The target is an HTH arsR-type domain-containing protein from Actinomycetes: MAEPRDDLIRDPRELRALAHPFRWKLIDLLSSEGQRTATQCAQALGESVAGCSYHLNMLAKYGFVEEVPDVKGRQKPWRMLRHHQSWSTEDMDDETVLAAEAASDALIEQEFAALRERLRRKSLEPLEWQTATGIRGHLEFLTAAEAEEVQAAMFAVLEKFADRHHDPAARPEGARPVRIFQATTVAPRRD

The starting design is a 64-residue minibinder: GIEGLGLSPKNLKELTSYYQEMVEDGDSEEAKYEFFSDFIKAHKPEVTKEEIKEYFKLFVKENQ

Predicted structure:
């Protein structure tokens, strides 16, 4: 199995494809609700069918999504192909760093809009889900190696559920899409 | 010019924005034409294939 760093997006064109908040809405929709036609995406997200089709094709160009083959009907549905999108700025040229920053800005914009909405509605969920979810922040004094260890541990835990993305039959009864967003940053030096 | 298509200002802005992204991304002329054609068909299904080809030429010229 490749190390987490081997999964990093390094192509600035791929990163620019992710530098659009609406494309993150499409990724979220397909990831949580499964395959959808461009018309179904447009209905769910309040966008034109042509606009959704454009964004889906841009994501497909870099292998993030694909059309599902051999489906009856006029439109084929789209599905996720790359379920994890990870990037870093280390050892990358200026063009790639700028693209990574733009992708991060787009992700953060969509992520926090979704978070704000879900927190507003949290009391409408069953108690078990209210207890299992929430916001947690920590300030820890770590070395860089220790910060890296924390991130790797989270990835390892999530990997045990990875087969559920492609296969609804692998999902236990009561499973729902759970969004987990984690950002690890170091405070800038002031001296 | 391109206004002969009768696209709404919003749809024309979207079309132009997507086209410019495709240019910056280095997409082929074929890919840009296919996108343009699909967009027009979705918003103006009465426009013929021949008209779409002519409007694409005008659109490209206006957005160089």
């Amino acid at each position: 199995m490749a190390e987490p760093r081997d999964d990093l997006i390094r192509d600035p064109r791929e990163l620019r494809a992710l530098a659009h908040p609406f494309r993150w809405k499409l990724i979220d929709l397909l990831s949580s609700e499964g395959q959808r036609t461009a018309t179904q995406c447009a209905q769910a997200l309040g966008e034109s069918v042509a606009g959704c089709s454009y964004h889906l094709n841009m994501l497909a160009k870099y292998g993030f999504v694909e059309e599902v083959p051999d489906v009856k009907g006029r439109q084929k549905p789209w599905r996720m192909l790359r379920h994890h999108q990870s990037w870093s700025t280390e050892d990358m040229d200026d063009e790639t760093v700028l693209a990574a920053e733009a992708a991060s800005d787009a992700l953060i914009e969509q992520e926090f809009a979704a978070l704000r909405e879900r927190l507003r509605r949290k009391s409408l969920e069953p108690l078990e889900w209210q207890t299992a979810t929430g916001i947690r922040g920590h300030l820890e004094f770590l070395t860089a190696a220790e910060a890296e260890e924390v991130q790797a541990a989270m990835f390892a835990v999530l990997e045990k559920f990875a087969d559920r993305h492609h296969d609804p039959a692998a999902r236990p009864e009561g499973a729902r899409p759970v969004r987990i967003f984690q950002a690890t940053t170091v405070a800038p030096r002031r001296d | 010019g391109i206004e002969g298509l009768g696209l709404s200002p919003k749809n024309l802005k979207e079309l132009t924005s997507y086209y410019q992204e495709m240019v910056e991304d280095g997409d082929s002329e074929e890919a840009k034409y296919e996108f343009f054609s699909d967009f027009i068909k979705a918003h103006k299904p009465e426009v013929t294939k021949e008209e779409i080809k002519e409007y694409f030429k005008l659109f490209v010229k206006e957005n160089q």

The target site is mostly helical. It combines the small residues Ala50 and Gly51 with the larger Val49, Tyr54, His55, Met58 and Tyr62. Arg23 and Lys61 supply positive charge, and a loop carries Glu47 and Ser48. All structures and binding changes here are a model's predictions of each variant's interface, not measurements.

The binder faces this site with its first two helices. Each mutant is built on and compared with the baseline, the best design so far, which is initially the starting design. Substitutions always refer to the binder.

For p.Tyr18Glu, predicted binding to the target is much lower. Tyr18, in the binder's first helix, rests against target Gly51 and Tyr54, where glycine's lack of a side chain leaves room for a ring. The mutant cannot be placed reliably on the target, plausibly because a charged carboxylate is a poor replacement for that flat packing surface.

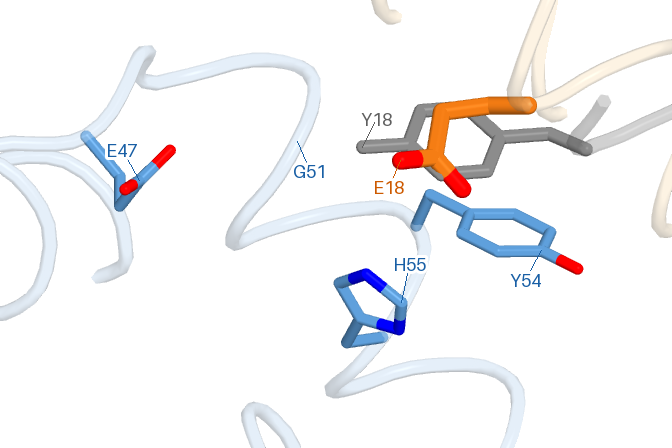
The p.Tyr18Glu substitution, with the old side chain in gray, the new one in orange, and target Glu47, Gly51, Tyr54 and His55 in blue. These views use one predicted model apiece and draw its polar contacts as dashes; the discussion ignores those that don't recur across predictions.

With p.Tyr18Met, the complex is predicted to form less readily. Methionine is hydrophobic and might replace some of the ring's packing against target Gly51 and Tyr54, which would fit a smaller loss than with glutamate. No dependable binding arrangement emerges to confirm this.

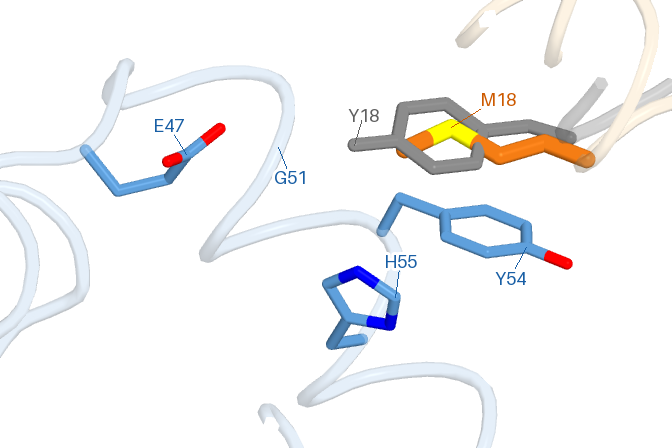
The p.Tyr18Met substitution beside target Glu47, Gly51, Tyr54 and His55.

Modelled binding under p.Asp25Val is impaired. Asp25, late in the binder's first helix, forms a salt bridge with target Lys61 and a hydrogen bond with target Tyr62. Valine's side chain can make neither, a likely reason for the loss, although the mutant's placement is uncertain.

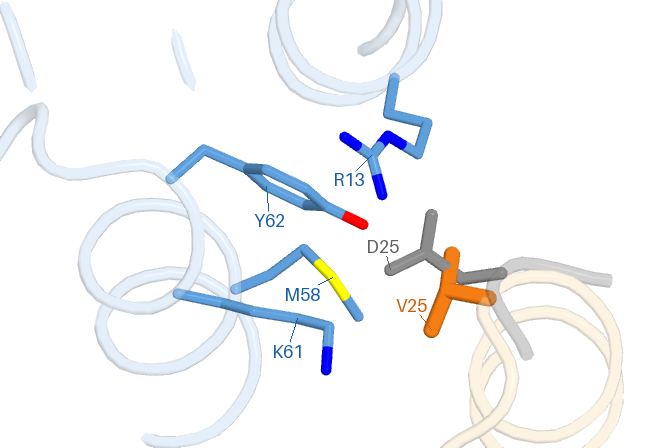
The p.Asp25Val substitution with target Arg13, Met58, Lys61 and Tyr62.

In models of the complex, the p.Tyr18Asn mutant binds far less favorably than the baseline. Its contacts cannot be assigned with confidence, but short, polar asparagine seems ill suited to covering target Gly51 and Tyr54. Both polar replacements at this position fare worse than methionine, suggesting that nonpolar surface matters here.

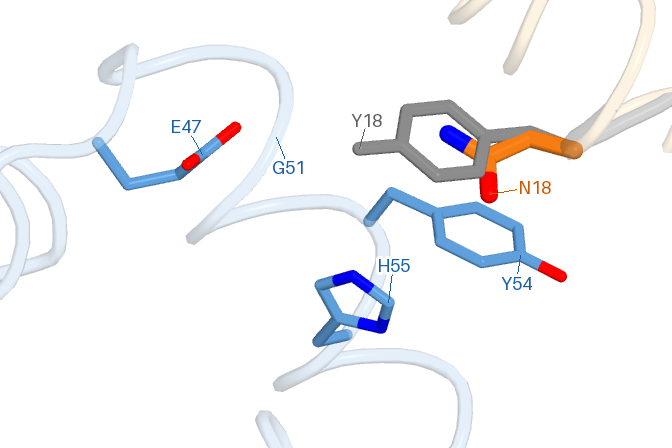
The p.Tyr18Asn mutant laid onto the baseline pose, near target Gly51 and Tyr54.

When p.Tyr18Pro, p.Asp25Thr, p.Phe35Met and p.Thr48Ser are introduced together, predicted binding declines sharply. Proline removes the ring at binder position 18 and may distort the first helix, while threonine removes the charge facing target Lys61. In the baseline, Phe35 of the second helix lies against target Tyr54, and the binder's loop residue Thr48 has no stable contact. The mutant has no trustworthy placement, and the loss cannot be assigned to one substitution.

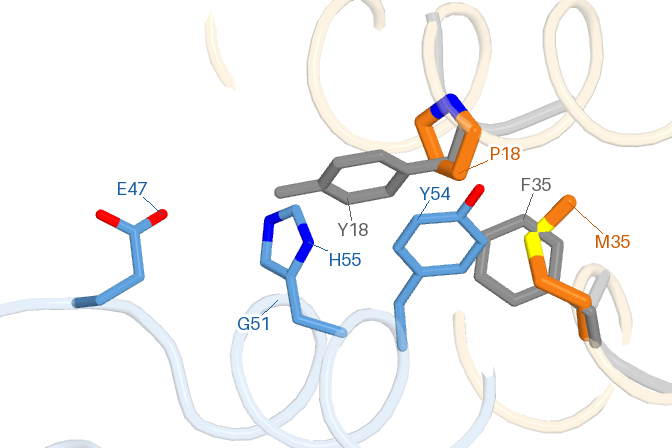
The p.Tyr18Pro and p.Phe35Met substitutions laid onto the baseline pose, with target Glu47, Gly51, Tyr54 and His55.

In the mutant combining p.Glu14Asn, p.Glu21Ile, p.Asp27Glu and p.Phe35Tyr, predicted recognition of the target is much poorer. Binder Glu21 normally pairs with target Arg23, hydrogen-bonds to target Tyr54 and touches target Met58. Isoleucine cannot keep the polar interactions, which may contribute. However, the binder residues facing target Glu47, Lys61 and Tyr54 change too, and the new interface is unresolved.

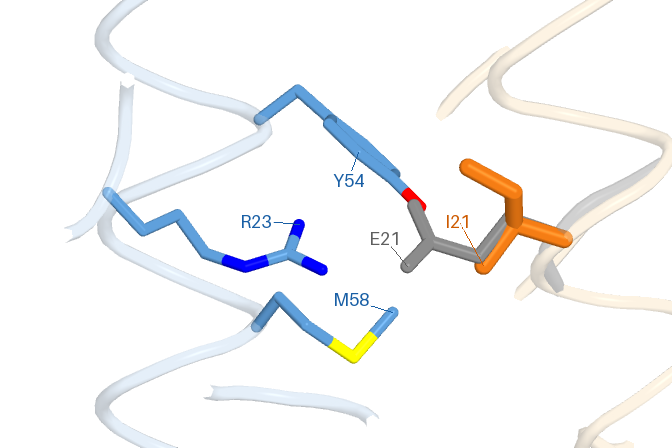
The p.Glu21Ile substitution laid onto the baseline pose, with target Arg23, Tyr54 and Met58.

For p.Asp25Glu, computed binding is lower. The charge is retained, but the side chain grows by one methylene group and the binder no longer docks convincingly. Aspartate's shorter reach may better suit target Lys61 and Tyr62.

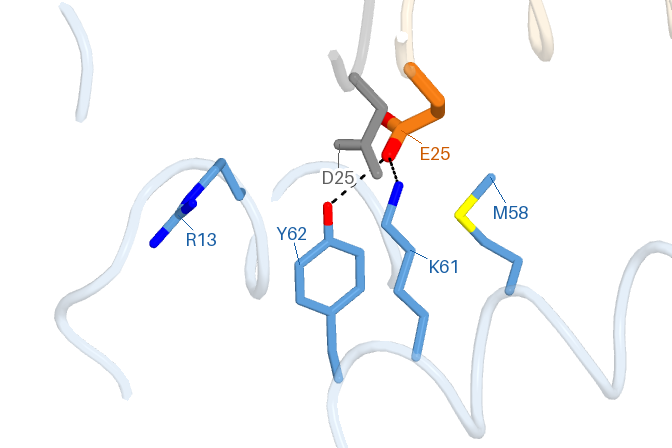
The p.Asp25Glu substitution facing target Arg13, Met58, Lys61 and Tyr62.

With p.Glu14Arg, p.Asp25Ile, p.Asp27Ala and p.Ala42Arg, the complex is expected to form far less readily. Binder Asp25 and the nearby loop residue Asp27 both pair with target Lys61, and both lose their charge. Arginines also enter near target Glu47 and Ala50. The lost acids or the added bulk could be responsible, but there is no reliable structure to separate these effects.

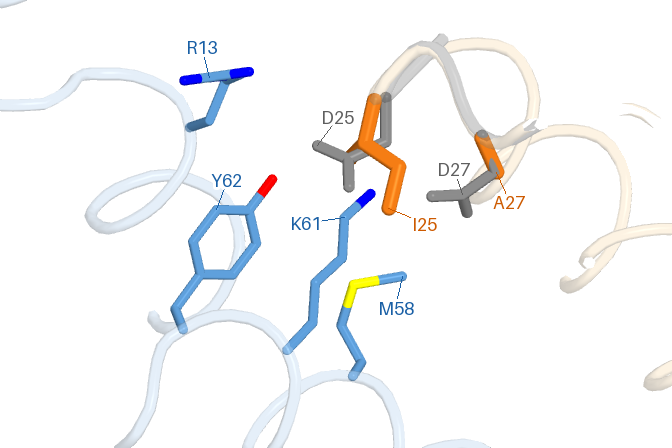
The p.Asp25Ile and p.Asp27Ala substitutions laid onto the baseline pose, with target Met58, Lys61 and Tyr62.

Predicted binding under p.Glu14Arg alone is severely impaired. Glu14, in the binder's first helix, sits near the like charge of target Glu47, so a reversal looks attractive on paper. Yet the mutant has no credible placement, and the contacts do not explain why.

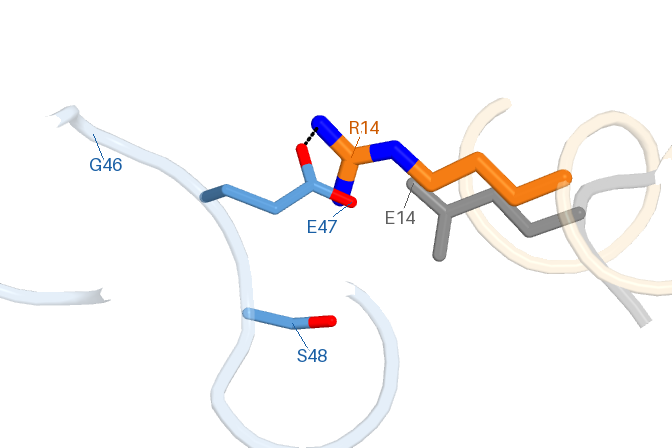
The p.Glu14Arg substitution near target Gly46, Glu47 and Ser48.

In the modelled complex, the p.Ala42Glu mutant binds more favorably than the baseline. Ala42, in the binder's second helix, only grazes target Ala50. Glutamate lies against target Ser48 and Val49 and hydrogen-bonds to the backbone of Val49 and Ala50. Backbone NH groups at the start of a helix often lack partners, so the carboxylate probably caps this target helix.

The binder also shifts. Its Glu14, Tyr18 and Asp25 gain hydrogen bonds to target Ser48, Glu47 and Tyr54, respectively, while the salt bridges to target Lys61 and the bond to target Tyr62 are lost. This mutant becomes the baseline.

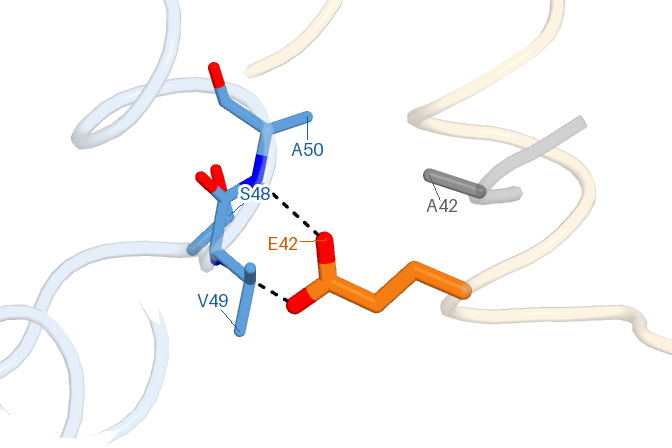
The p.Ala42Glu substitution with target Ser48, Val49 and Ala50.

When p.Phe35Met is introduced into this baseline, predicted binding improves. Phenylalanine touches target Ala50 and Tyr54, whereas methionine keeps only Tyr54, and its flexibility may let neighboring residues settle. Binder Tyr18 gains a backbone hydrogen bond with target Tyr54, binder Glu21 meets target Met58, and binder Asp25 pairs again with target Lys61. Hydrogen bonds from binder Glu14 to target Ser48 and from binder Tyr18 to target Glu47 and His55 disappear. The substitution is carried forward.

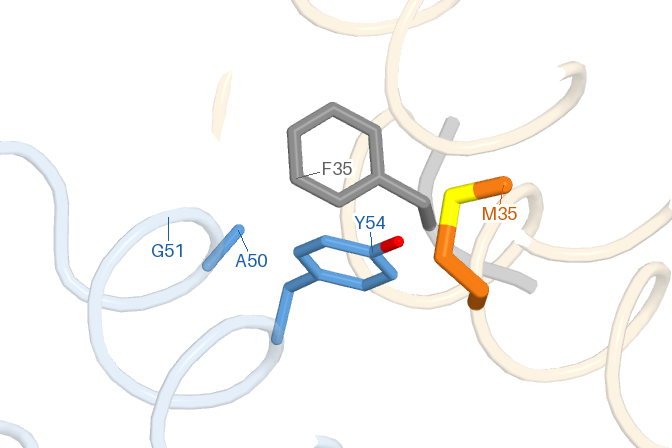
The p.Phe35Met substitution beside target Ala50, Gly51 and Tyr54.

In the p.Asp25Thr mutant, computed recognition of the target is much poorer. Threonine touches target Met58 and hydrogen-bonds with target Lys61, including through backbone. It gives up aspartate's salt bridge to that lysine and its bond to target Tyr62, and in this background the neutral contacts apparently do not compensate.

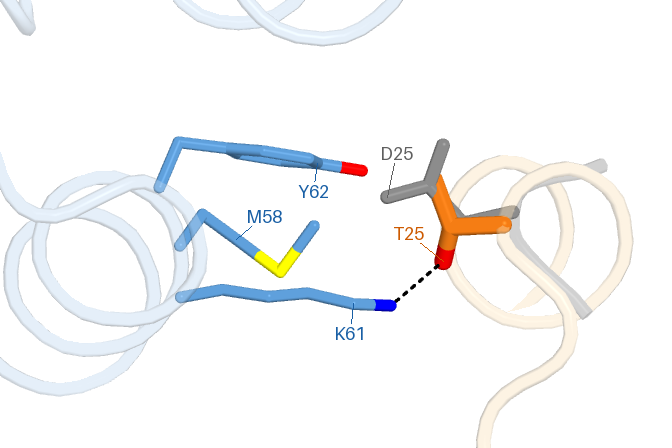
The p.Asp25Thr substitution with target Met58, Lys61 and Tyr62.

For p.Tyr18Val, p.Asp27Trp, p.Asp38Met and p.Glu42Leu together, predicted binding is much lower. The binder loses the ring over target Gly51, an acid paired with target Lys61 and the carboxylate at the target backbone, while its Asp38 had only marginal contact with target Ala50. The mutant cannot be positioned with confidence, and any of these changes could contribute.

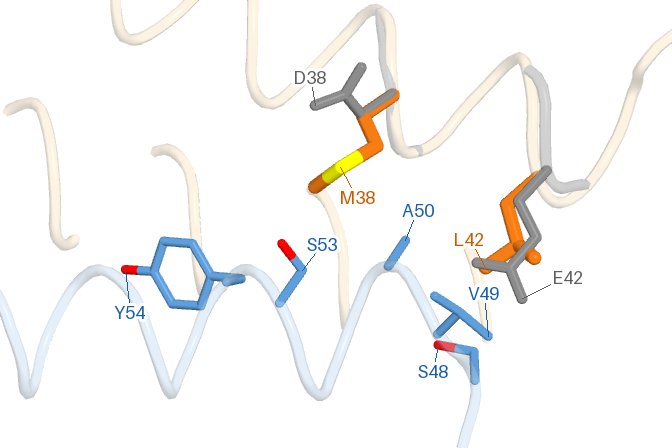
The p.Glu42Leu and p.Asp38Met substitutions laid onto the baseline pose, with target Ser48, Val49, Ala50, Ser53 and Tyr54.

With p.Glu42Asp, the complex is predicted to form far less readily. The binder adopts a different pose, in which Asp42 pairs with target Arg23, hydrogen-bonds to target Tyr54 and lies against that ring and target Met58. The shorter acid may be unable to reach the backbone of target Val49 and Ala50 from the baseline position. Appealing local contacts can thus accompany a poorer design.

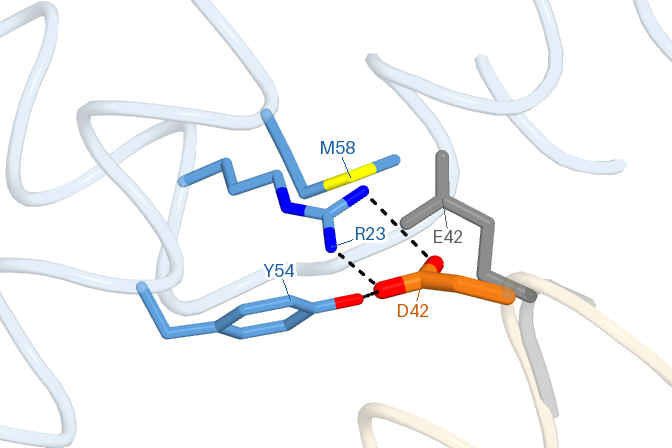
The p.Glu42Asp substitution, with the old binder laid onto the new pose beside target Arg23, Tyr54 and Met58.

Modelled binding under p.Glu14Asp, p.Asp25Thr, p.Glu34Lys and p.Lys41Ser is improved. Binder Asp14 remains near target Glu47, which gains a salt bridge from binder Lys10, perhaps because the shorter acid leaves room. Binder Thr25 hydrogen-bonds to target Lys61 in place of aspartate's interactions, and binder Glu42 loses its packing against target Ala50 but keeps its backbone bonds. Positions 34 and 41 of the second helix have no stable target contact before or after.

Since p.Asp25Thr alone is strongly unfavorable, its effect evidently depends on the accompanying substitutions, though none can be credited individually. All four enter the baseline.

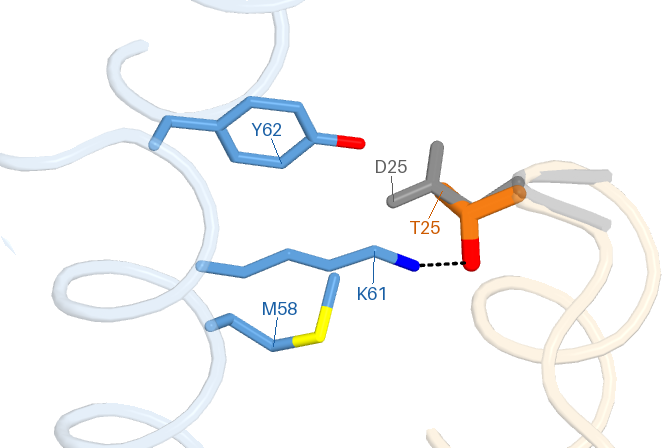
The p.Asp25Thr substitution of this combined mutant, with target Met58, Lys61 and Tyr62.

In models of the complex, the mutant carrying p.Lys10Tyr, p.Tyr18Trp, p.Thr25Tyr and p.His43Leu binds less favorably than the baseline. Binder Trp18 preserves tyrosine's contacts. Binder Tyr25 trades the hydrogen bond to target Lys61 for packing across target Arg13, Met58, Lys61 and Tyr62, plus backbone-mediated bonds with Arg13. Binder position 10 loses its salt bridge to target Glu47, and position 43 its faint contact with target Ser48. The lost charge pair may outweigh the broader packing, but its effect is not isolated.

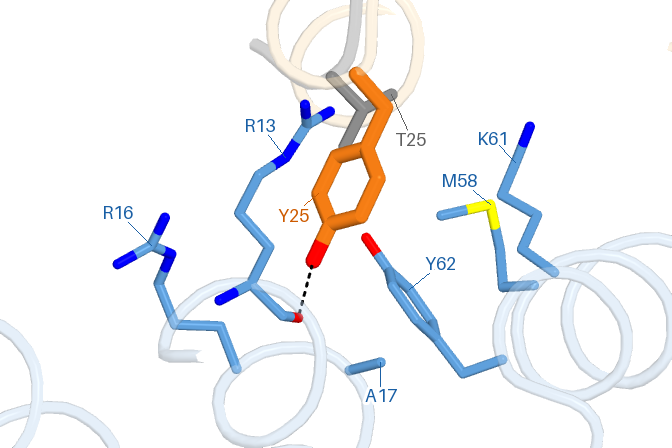
The p.Thr25Tyr substitution among target Arg13, Arg16, Ala17, Met58, Lys61 and Tyr62.

When p.Glu42Val is introduced into the baseline, predicted binding declines. Valine touches target Ala50 but loses glutamate's packing against target Ser48 and Val49, and its side chain cannot hydrogen-bond to the backbone. Together with the alanine and aspartate results, this suggests that the position needs both reach and a hydrogen-bond acceptor.

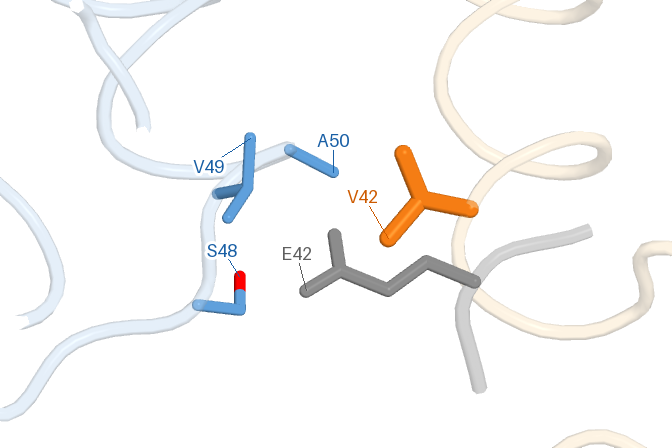
The p.Glu42Val substitution beside target Ser48, Val49 and Ala50.

The best design overall carries p.Glu14Asp, p.Asp25Thr, p.Glu34Lys, p.Phe35Met, p.Lys41Ser and p.Ala42Glu. Its interface is confidently modelled, and its predicted binding is far better than that of the starting design. Its sequence is: GIEGLGLSPKNLKDLTSYYQEMVETGDSEEAKYKMFSDFISEHKPEVTKEEIKEYFKLFVKENQ

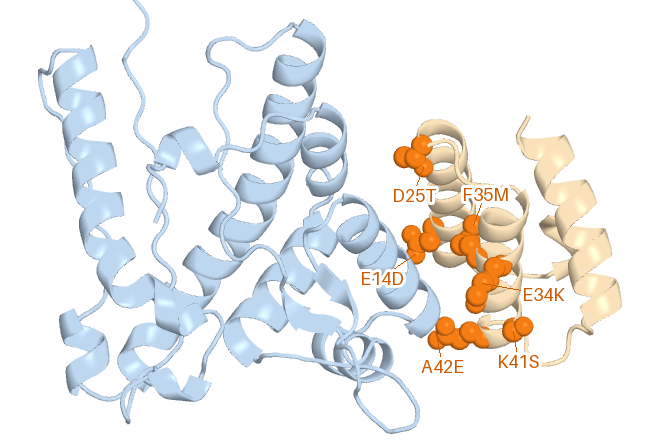
The whole final complex, with the target in pale blue, the binder in pale orange and the side chains that differ from the start as orange spheres.

The predictions favor a binder that covers target Ala50, Gly51 and Tyr54 with aromatic and hydrophobic side chains. Binder Tyr18 lies over the glycine and tyrosine, supported by Met22 and Met35 against target Tyr54 and Phe39 against target Ala50. Methionine is preferred to phenylalanine at position 35, whereas the roles of positions 22 and 39 rest on modelled contacts alone. At binder position 42, the favored residue is glutamate, long enough to reach the backbone of target Val49 and Ala50.

Around this core, the best design pairs binder Glu21 with target Arg23, binder Asp27 with target Lys61 and binder Lys10 with target Glu47, although none of these pairs is tested alone. Position 25 favors a short polar partner for target Lys61: aspartate, or threonine only alongside the substitutions that accompany it in the best design. The predictions argue against polar, nonaromatic replacements for binder Tyr18, arginine at position 14, valine or glutamate at position 25, and shorter or nonpolar side chains at position 42. At both 25 and 42, keeping the charge is not enough if the length changes.